The target is a GIY-YIG nuclease family protein from Sutterella.

Target sequence: MKLGSLTFKDNYGKTYPFGVYSKNTRFKAVVAIYAFLTTDNHVLYIGQTTDLSTRFNDHHKWNEASRLGFEKIAVCTQVTLLMLDVVERRLIEHYRPRCNELLRP

Starting nanobody, numbered sequentially along the chain: EVQLVESGGGLVQTGDSLRLSCAASGSTPGIEVTAWFRQAPGKQRELVARVPRGERAKYADFAKVRFTISRDTAKQTVYLQMSSLRPEDTAVYYCAVLADDVFYWGQGTQVTVSS

Co-folded model of the target and the binder:
Amino acid sequence: MKLGSLTFKDNYGKTYPFGVYSKNTRFKAVVAIYAFLTTDNHVLYIGQTTDLSTRFNDHHKWNEASRLGFEKIAVCTQVTLLMLDVVERRLIEHYRPRCNELLRP
Amino acid sequence: EVQLVESGGGLVQTGDSLRLSCAASGSTPGIEVTAWFRQAPGKQRELVARVPRGERAKYADFAKVRFTISRDTAKQTVYLQMSSLRPEDTAVYYCAVLADDVFYWGQGTQVTVSS
Repeated sequence: MKLGSLTFKDNYGKTYPFGVYSKNTRFKAVVAIYAFLTTDNHVLYIGQTTDLSTRFNDHHKWNEASRLGFEKIAVCTQVTLLMLDVVERRLIEHYRPRCNELLRP
Repeated sequence: EVQLVESGGGLVQTGDSLRLSCAASGSTPGIEVTAWFRQAPGKQRELVARVPRGERAKYADFAKVRFTISRDTAKQTVYLQMSSLRPEDTAVYYCAVLADDVFYWGQGTQVTVSS
């Protein structure tokens, strides 16, 4: 269920349109950048996938993010396959999500 | 602004190895990601391997064990080393890059693996 939209930004002046969905949303098989959000839109994790429909089956950060208040998934599908690595890196650099940090168990 | 030319394809037997090359020319300093794709007859084009600038290579599941992507920066050339080839690897192999938010594709090189 779509809850709204957010515009993410990077450190280079580019913006990225994200749709915001409930945590239990079933997604289509699409290439995407995604984020785990709290109810007040704090960014807890940023990732990429070539198949969003299966990405959240047993996701390695699901439980950690849930303990930190993860309730919503933001998705950007306006990316191409080769852009995934660049966009993910740029957004992680900008937002510094807690669940992307190596210092956390 | 980037031109890509693949070479090294051909007809080989099951179990053979083959190294594909992709020579890049033009505005190459802007390259952020370099990749190999393939397209078998009647199938959609699929990623084989990619290497983002400054990161380790990433592979499709079918390629993780048998294929290696590598780069020679001095020659502006990227390679795909394929080993233990199987008939299902028969496809046109394409080099691709992302540079300045634009995709560039080579013309492709045919790889045919016979039984």

Every structure and effect described here is a prediction, and none has been measured.

## Round 1: D100G

The substitution D100G in the binder's CDR3 has a neutral predicted effect. Neither version can be placed reliably on the target, so there are no contacts to compare. The starting design remains the incumbent, the best design so far.

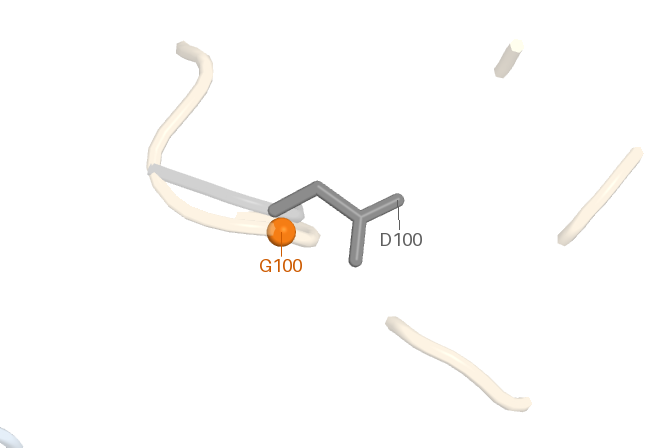
D100G, with the old side chain gray and the new residue orange; target residues, otherwise blue, are too distant to be drawn. Only one of the repeated predictions is pictured each time, with dashes for its possible hydrogen bonds; some don't hold up in repeat predictions, and the text doesn't count them.

## Round 2: K58N

For K58N in CDR2, the predicted effect is negative. A positive charge is removed, but with the binding mode still uncertain, no contact explains the decline. K58 stays.

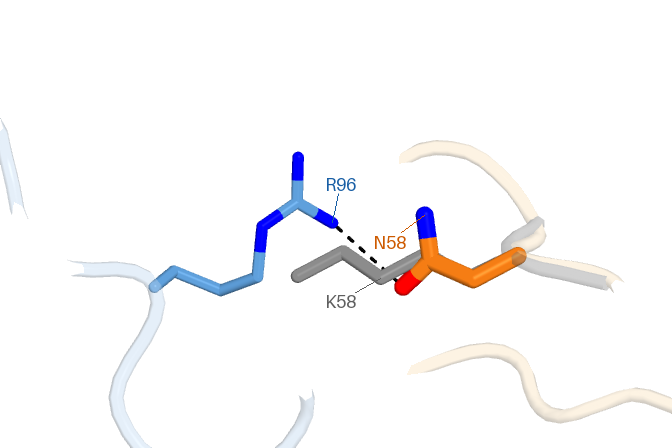
K58N near target R96, with the old binder laid onto the new pose.

## Round 3: V102E and F103D

Together, V102E and F103D in CDR3 have a strongly positive predicted effect, and both enter the incumbent. The binder now settles into a defined position. Its D103 hydrogen-bonds to target T80, a loop residue, and rests against both T80 and the helical L82, while E102 finds no consistent partner. A carboxylate can accept a hydrogen bond from threonine, which makes D103 a plausible contributor, but the two substitutions are not tested separately.

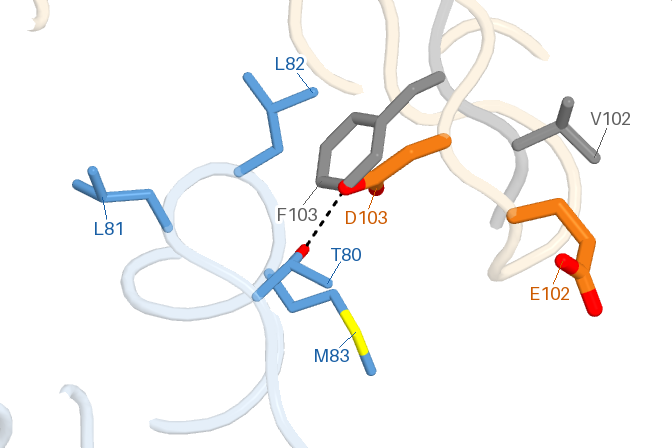
F103D and V102E, with target T80, L81, L82 and M83.

## Round 4: E55R and L98E

Pairing E55R in CDR2 with L98E in CDR3 gives a strongly negative predicted effect. In the incumbent, E55 only grazes target R89, whereas L98 nestles among target L82, M83 and V86. The variant has no reliable placement and is dropped. A charge in that hydrophobic patch is probably costly, and R55 may also repel target R89.

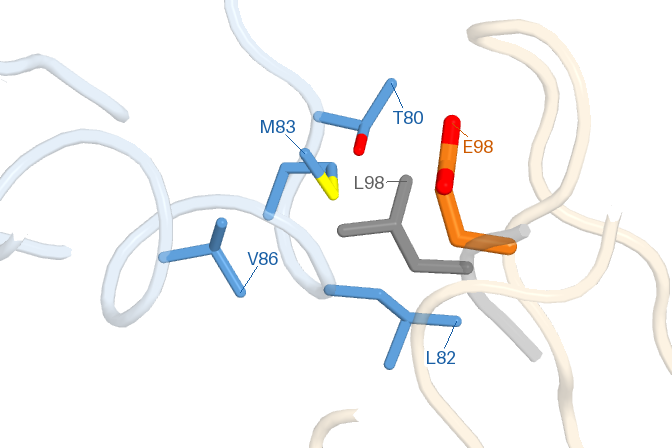
L98E, with target T80, L82, M83 and V86.

## Round 5: D100G

D100G returns on the current incumbent, and its predicted effect is negative. Neither residue holds a lasting contact with the target, but the binder's neighboring D101 loses its salt bridge to target R90. Glycine may loosen the loop, a cost that perhaps shows only once there is an interface to disturb. D100 is kept.

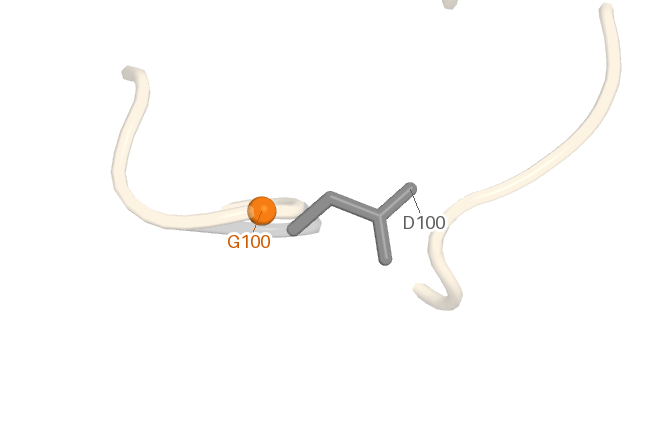
D100G, with the old binder laid onto the new pose and no target residue near enough to draw.

## Round 6: E32A

The predicted effect of E32A in CDR1 is neutral. E32 lies against target V86 and forms a salt bridge with target R90, while alanine keeps only a glancing contact with V86. This salt bridge seems dispensable, although removing it brings no gain and the incumbent stands.

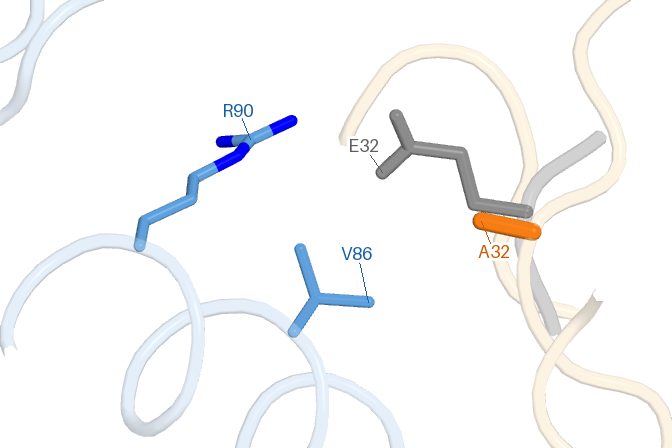
E32A, with target V86 and R90.

## Round 7: V33L and R50M

V33L in CDR1 and R50M in CDR2 have a negative predicted effect as a pair. V33 skims target L82 and V86, whereas L33 presses on L82, as the binder's W105 now does too. M50 reaches target D85 but cannot replace arginine's salt bridge to it. Binder P52 also loses contact with D85, and D101 loses its bridge to target R90. The added packing apparently fails to repay these losses, and neither substitution is kept.

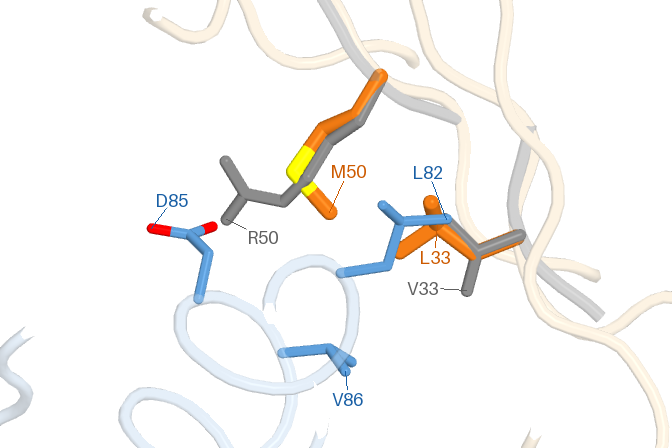
R50M and V33L, with target L82, D85 and V86 and the old binder laid onto the new pose.

## Round 8: T34S

With T34S in CDR1, the predicted effect is positive, and serine is carried forward. Neither side chain engages the target consistently. The only new contact brings binder E55 close to the like-charged target D85, so the contacts do not explain the gain.

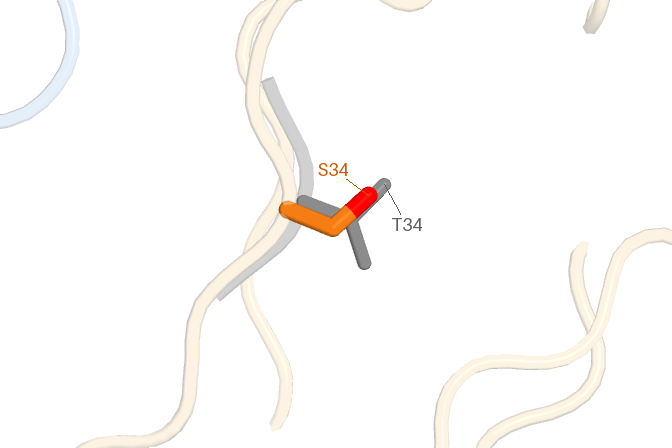
T34S, with no target residue close enough to be shown.

## Round 9: R50S and P52D

Combining R50S and P52D in CDR2 produces a negative predicted effect. Target D85 loses both its salt bridge to R50 and its packing with P52, and the short serine hardly reaches it. D52 bridges to target R89, but binder E55 loses its own bridge there, and binder R56 brings a like charge against R89. Elsewhere, D101 gains contact with target M83 while framework L47 leaves target L81. The new pairing appears a poor trade for the hold on D85, and the incumbent stays.

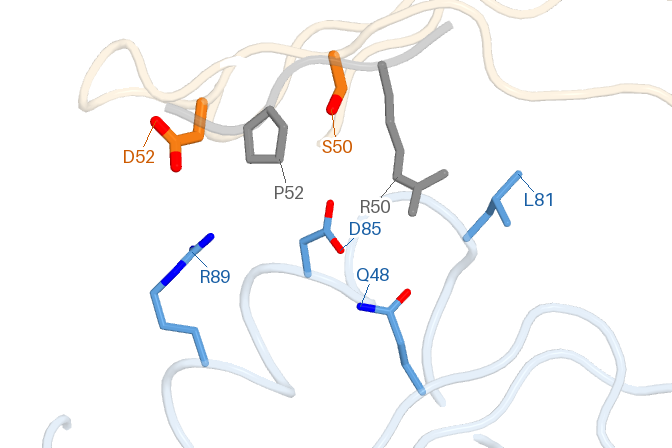
R50S and P52D, with target Q48, L81, D85 and R89.

## Round 10: D101N

D101N in CDR3 carries a negative predicted effect. Aspartate forms salt bridges with target K14, on a strand, and R90, on the helix. Asparagine merely brushes these residues and M83. Binder R50 gains packing against target D85 and E55 moves away from it, without making up the loss. Because asparagine is nearly the same size, charge is the likely requirement, and D101 remains.

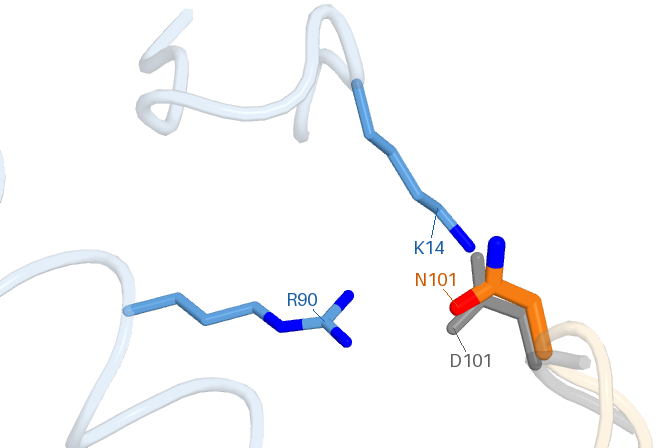
D101N, with target K14 and R90.

## Round 11: R50G and D101I

When R50G and D101I are made together, the predicted effect is strongly negative. They remove the side chains that bridge to target D85, K14 and R90, and the binder can no longer be positioned with confidence. Losing charged anchors in both CDR2 and CDR3 is a likely cause, though the share of each is unknown. Both substitutions are discarded.

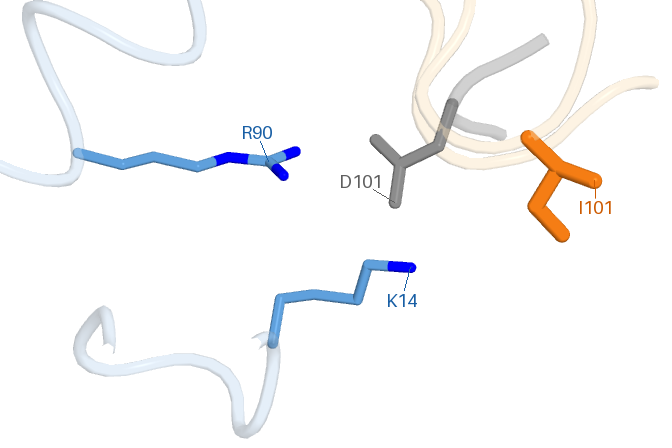
D101I, with target K14 and R90 and the variant laid onto the earlier design's pose.

## Round 12: L98W

In CDR3, L98W has a negative predicted effect. Tryptophan meets the same target residues as leucine: L82, M83 and V86. Binder R50 and K58 gain packing against target D85, but L47 loses target L81. The bulky ring may disturb the surrounding fit, which suggests that size matters here along with hydrophobicity. Leucine stays.

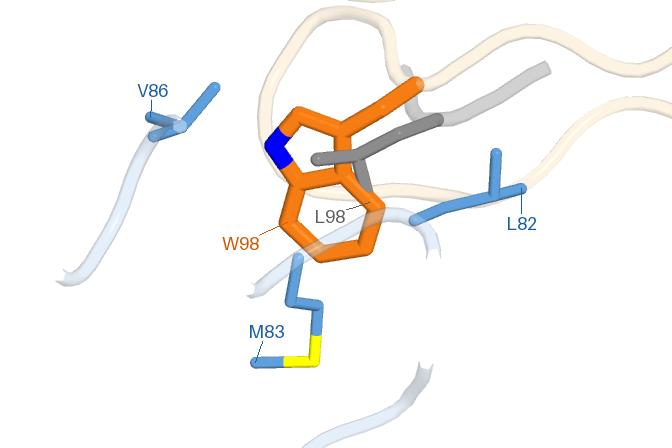
L98W, with target L82, M83 and V86.

## Round 13: V33A and P52Q

The predicted effect of V33A with P52Q is strongly negative. The incumbent's V33 lightly touches target L82 and V86, and its P52 sits against target D85, but the variant has no dependable binding mode. Alanine may leave a gap, or losing proline may relax CDR2. The pair cannot distinguish these explanations and is set aside.

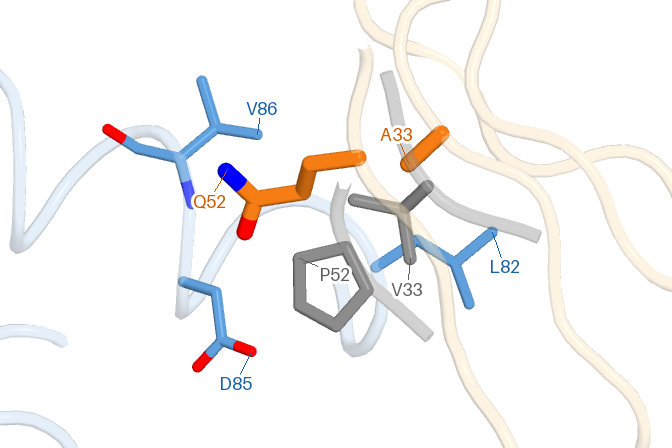
P52Q and V33A, with target L82, D85 and V86.

## Round 14: D103L

For D103L in CDR3, the predicted effect is negative. Leucine keeps contact with target L82 but gives up both the hydrogen bond and the packing at target T80. Binder A35 and R50 also close in on L82, and R50 on target D85. The polar link to T80 seems worth more than this extra packing, and the incumbent is unchanged.

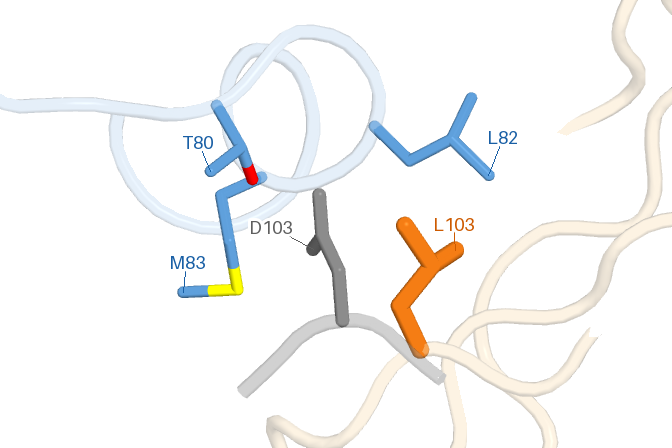
D103L, with target T80, L82 and M83.

## Round 15: R50M

On its own, R50M gives a negative predicted effect. The salt bridge to target D85 becomes a simple packing contact, and the binder shifts. K58 now meets target D85, D101 meets target M83, and D103 hydrogen-bonds to the backbone of target L81. Meanwhile, L47 leaves L81, and P52 and E55 move away from D85. Arginine's charge probably helps hold the binder in register on the helix, and R50 is retained.

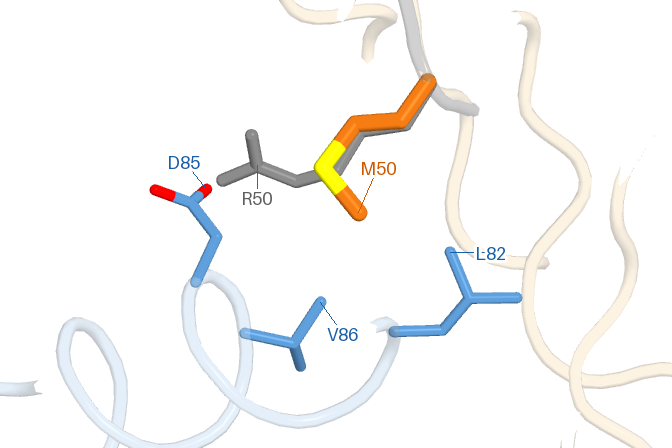
R50M, with target L82, D85 and V86 and the old binder laid onto the new pose.

## Round 16: D101A

D101A has a strongly negative predicted effect. The salt bridges to target K14 and R90 vanish, leaving a faint contact with K14, and separating binder E55 from target D85 does not compensate. Alanine may cost more than asparagine because it gives up reach and polarity as well as charge. The incumbent keeps D101.

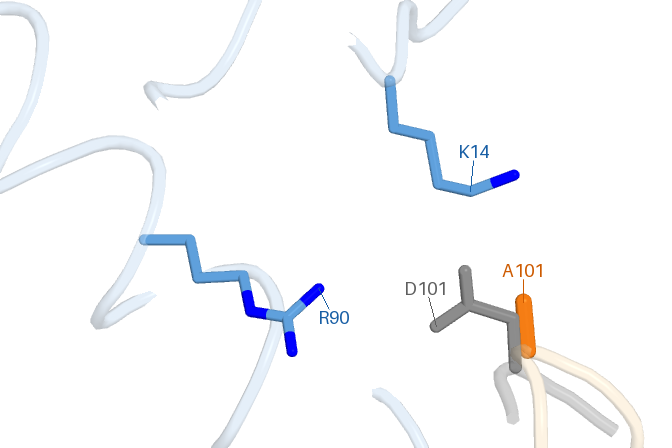
D101A, with target K14 and R90.

## Round 17: D103E

The substitution D103E yields a positive predicted effect and joins the incumbent. Like aspartate, glutamate hydrogen-bonds to target T80 and lies against T80 and L82. Its extra methylene may allow a more comfortable geometry, though the unchanged partners do not themselves explain the improvement.

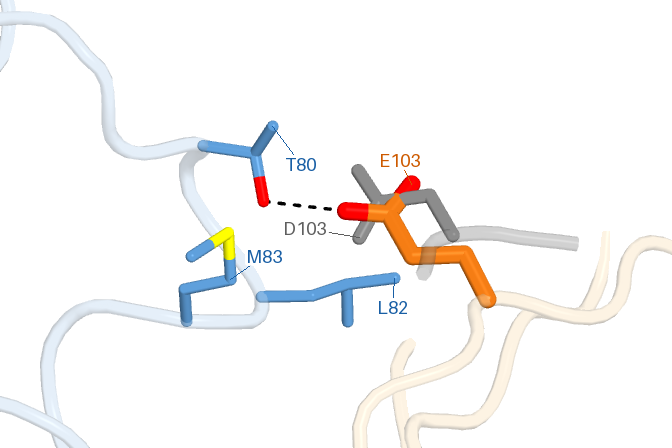
D103E, with target T80, L82 and M83.

## Round 18: V33I

With V33I in CDR1, the predicted effect is strongly negative. Valine only skims target L82, D85 and V86. Isoleucine sits more firmly against L82 and V86, but binder L47 loses target L81. The added methyl group may prop the surfaces apart elsewhere, although that is a modest change for so large a decline. V33 stays.

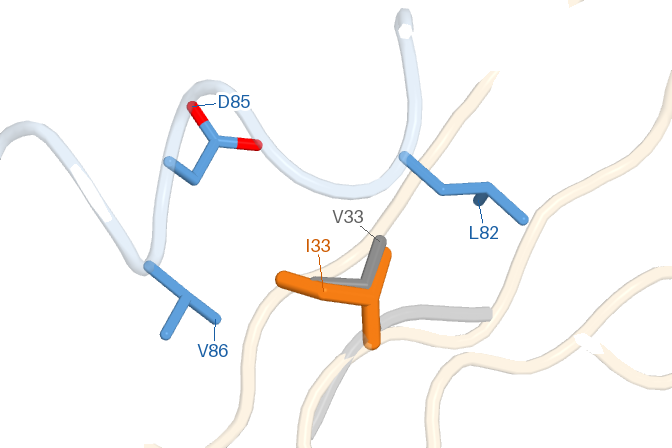
V33I, with target L82, D85 and V86.

## The resulting design

The best design overall is the incumbent from round 17. It differs from the start by T34S, V102E and F103E, whose combined predicted effect is strongly positive, and its interface is modelled with confidence.

Final sequence: EVQLVESGGGLVQTGDSLRLSCAASGSTPGIEVSAWFRQAPGKQRELVARVPRGERAKYADFAKVRFTISRDTAKQTVYLQMSSLRPEDTAVYYCAVLADDEEYWGQGTQVTVSS

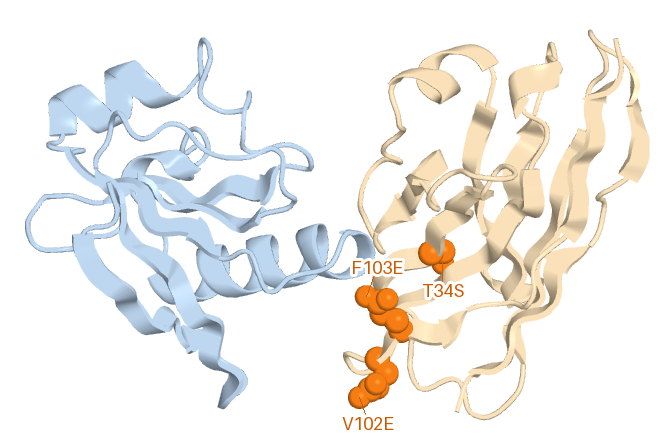
The final complex, with the target pale blue, the binder pale orange and the side chains that differ from the start as orange spheres.

## What this target wants

The predictions favor a binder that covers the hydrophobic helical patch of target L81, L82, M83 and V86. Binder L98 does this with help from F37, L47 and A96, and leucine suits position 98 better than tryptophan.

Around that patch, they favor matched polar partners. Arginine at binder position 50 pairs with target D85, as K58 does, and hydrogen-bonds to target Q48. Aspartate at 101 bridges target K14 and R90. An acid at 103, preferably glutamate, hydrogen-bonds to target T80. In CDR1, valine is preferred at 33 and serine at 34, while position 32 tolerates alanine.

The predictions argue against removing the charges at binder positions 50, 101 and 103, adding bulk at 33 or 98, and placing glycine at 100. A charge at 98 and the loss of P52 also look unfavorable, though each is seen only alongside another substitution.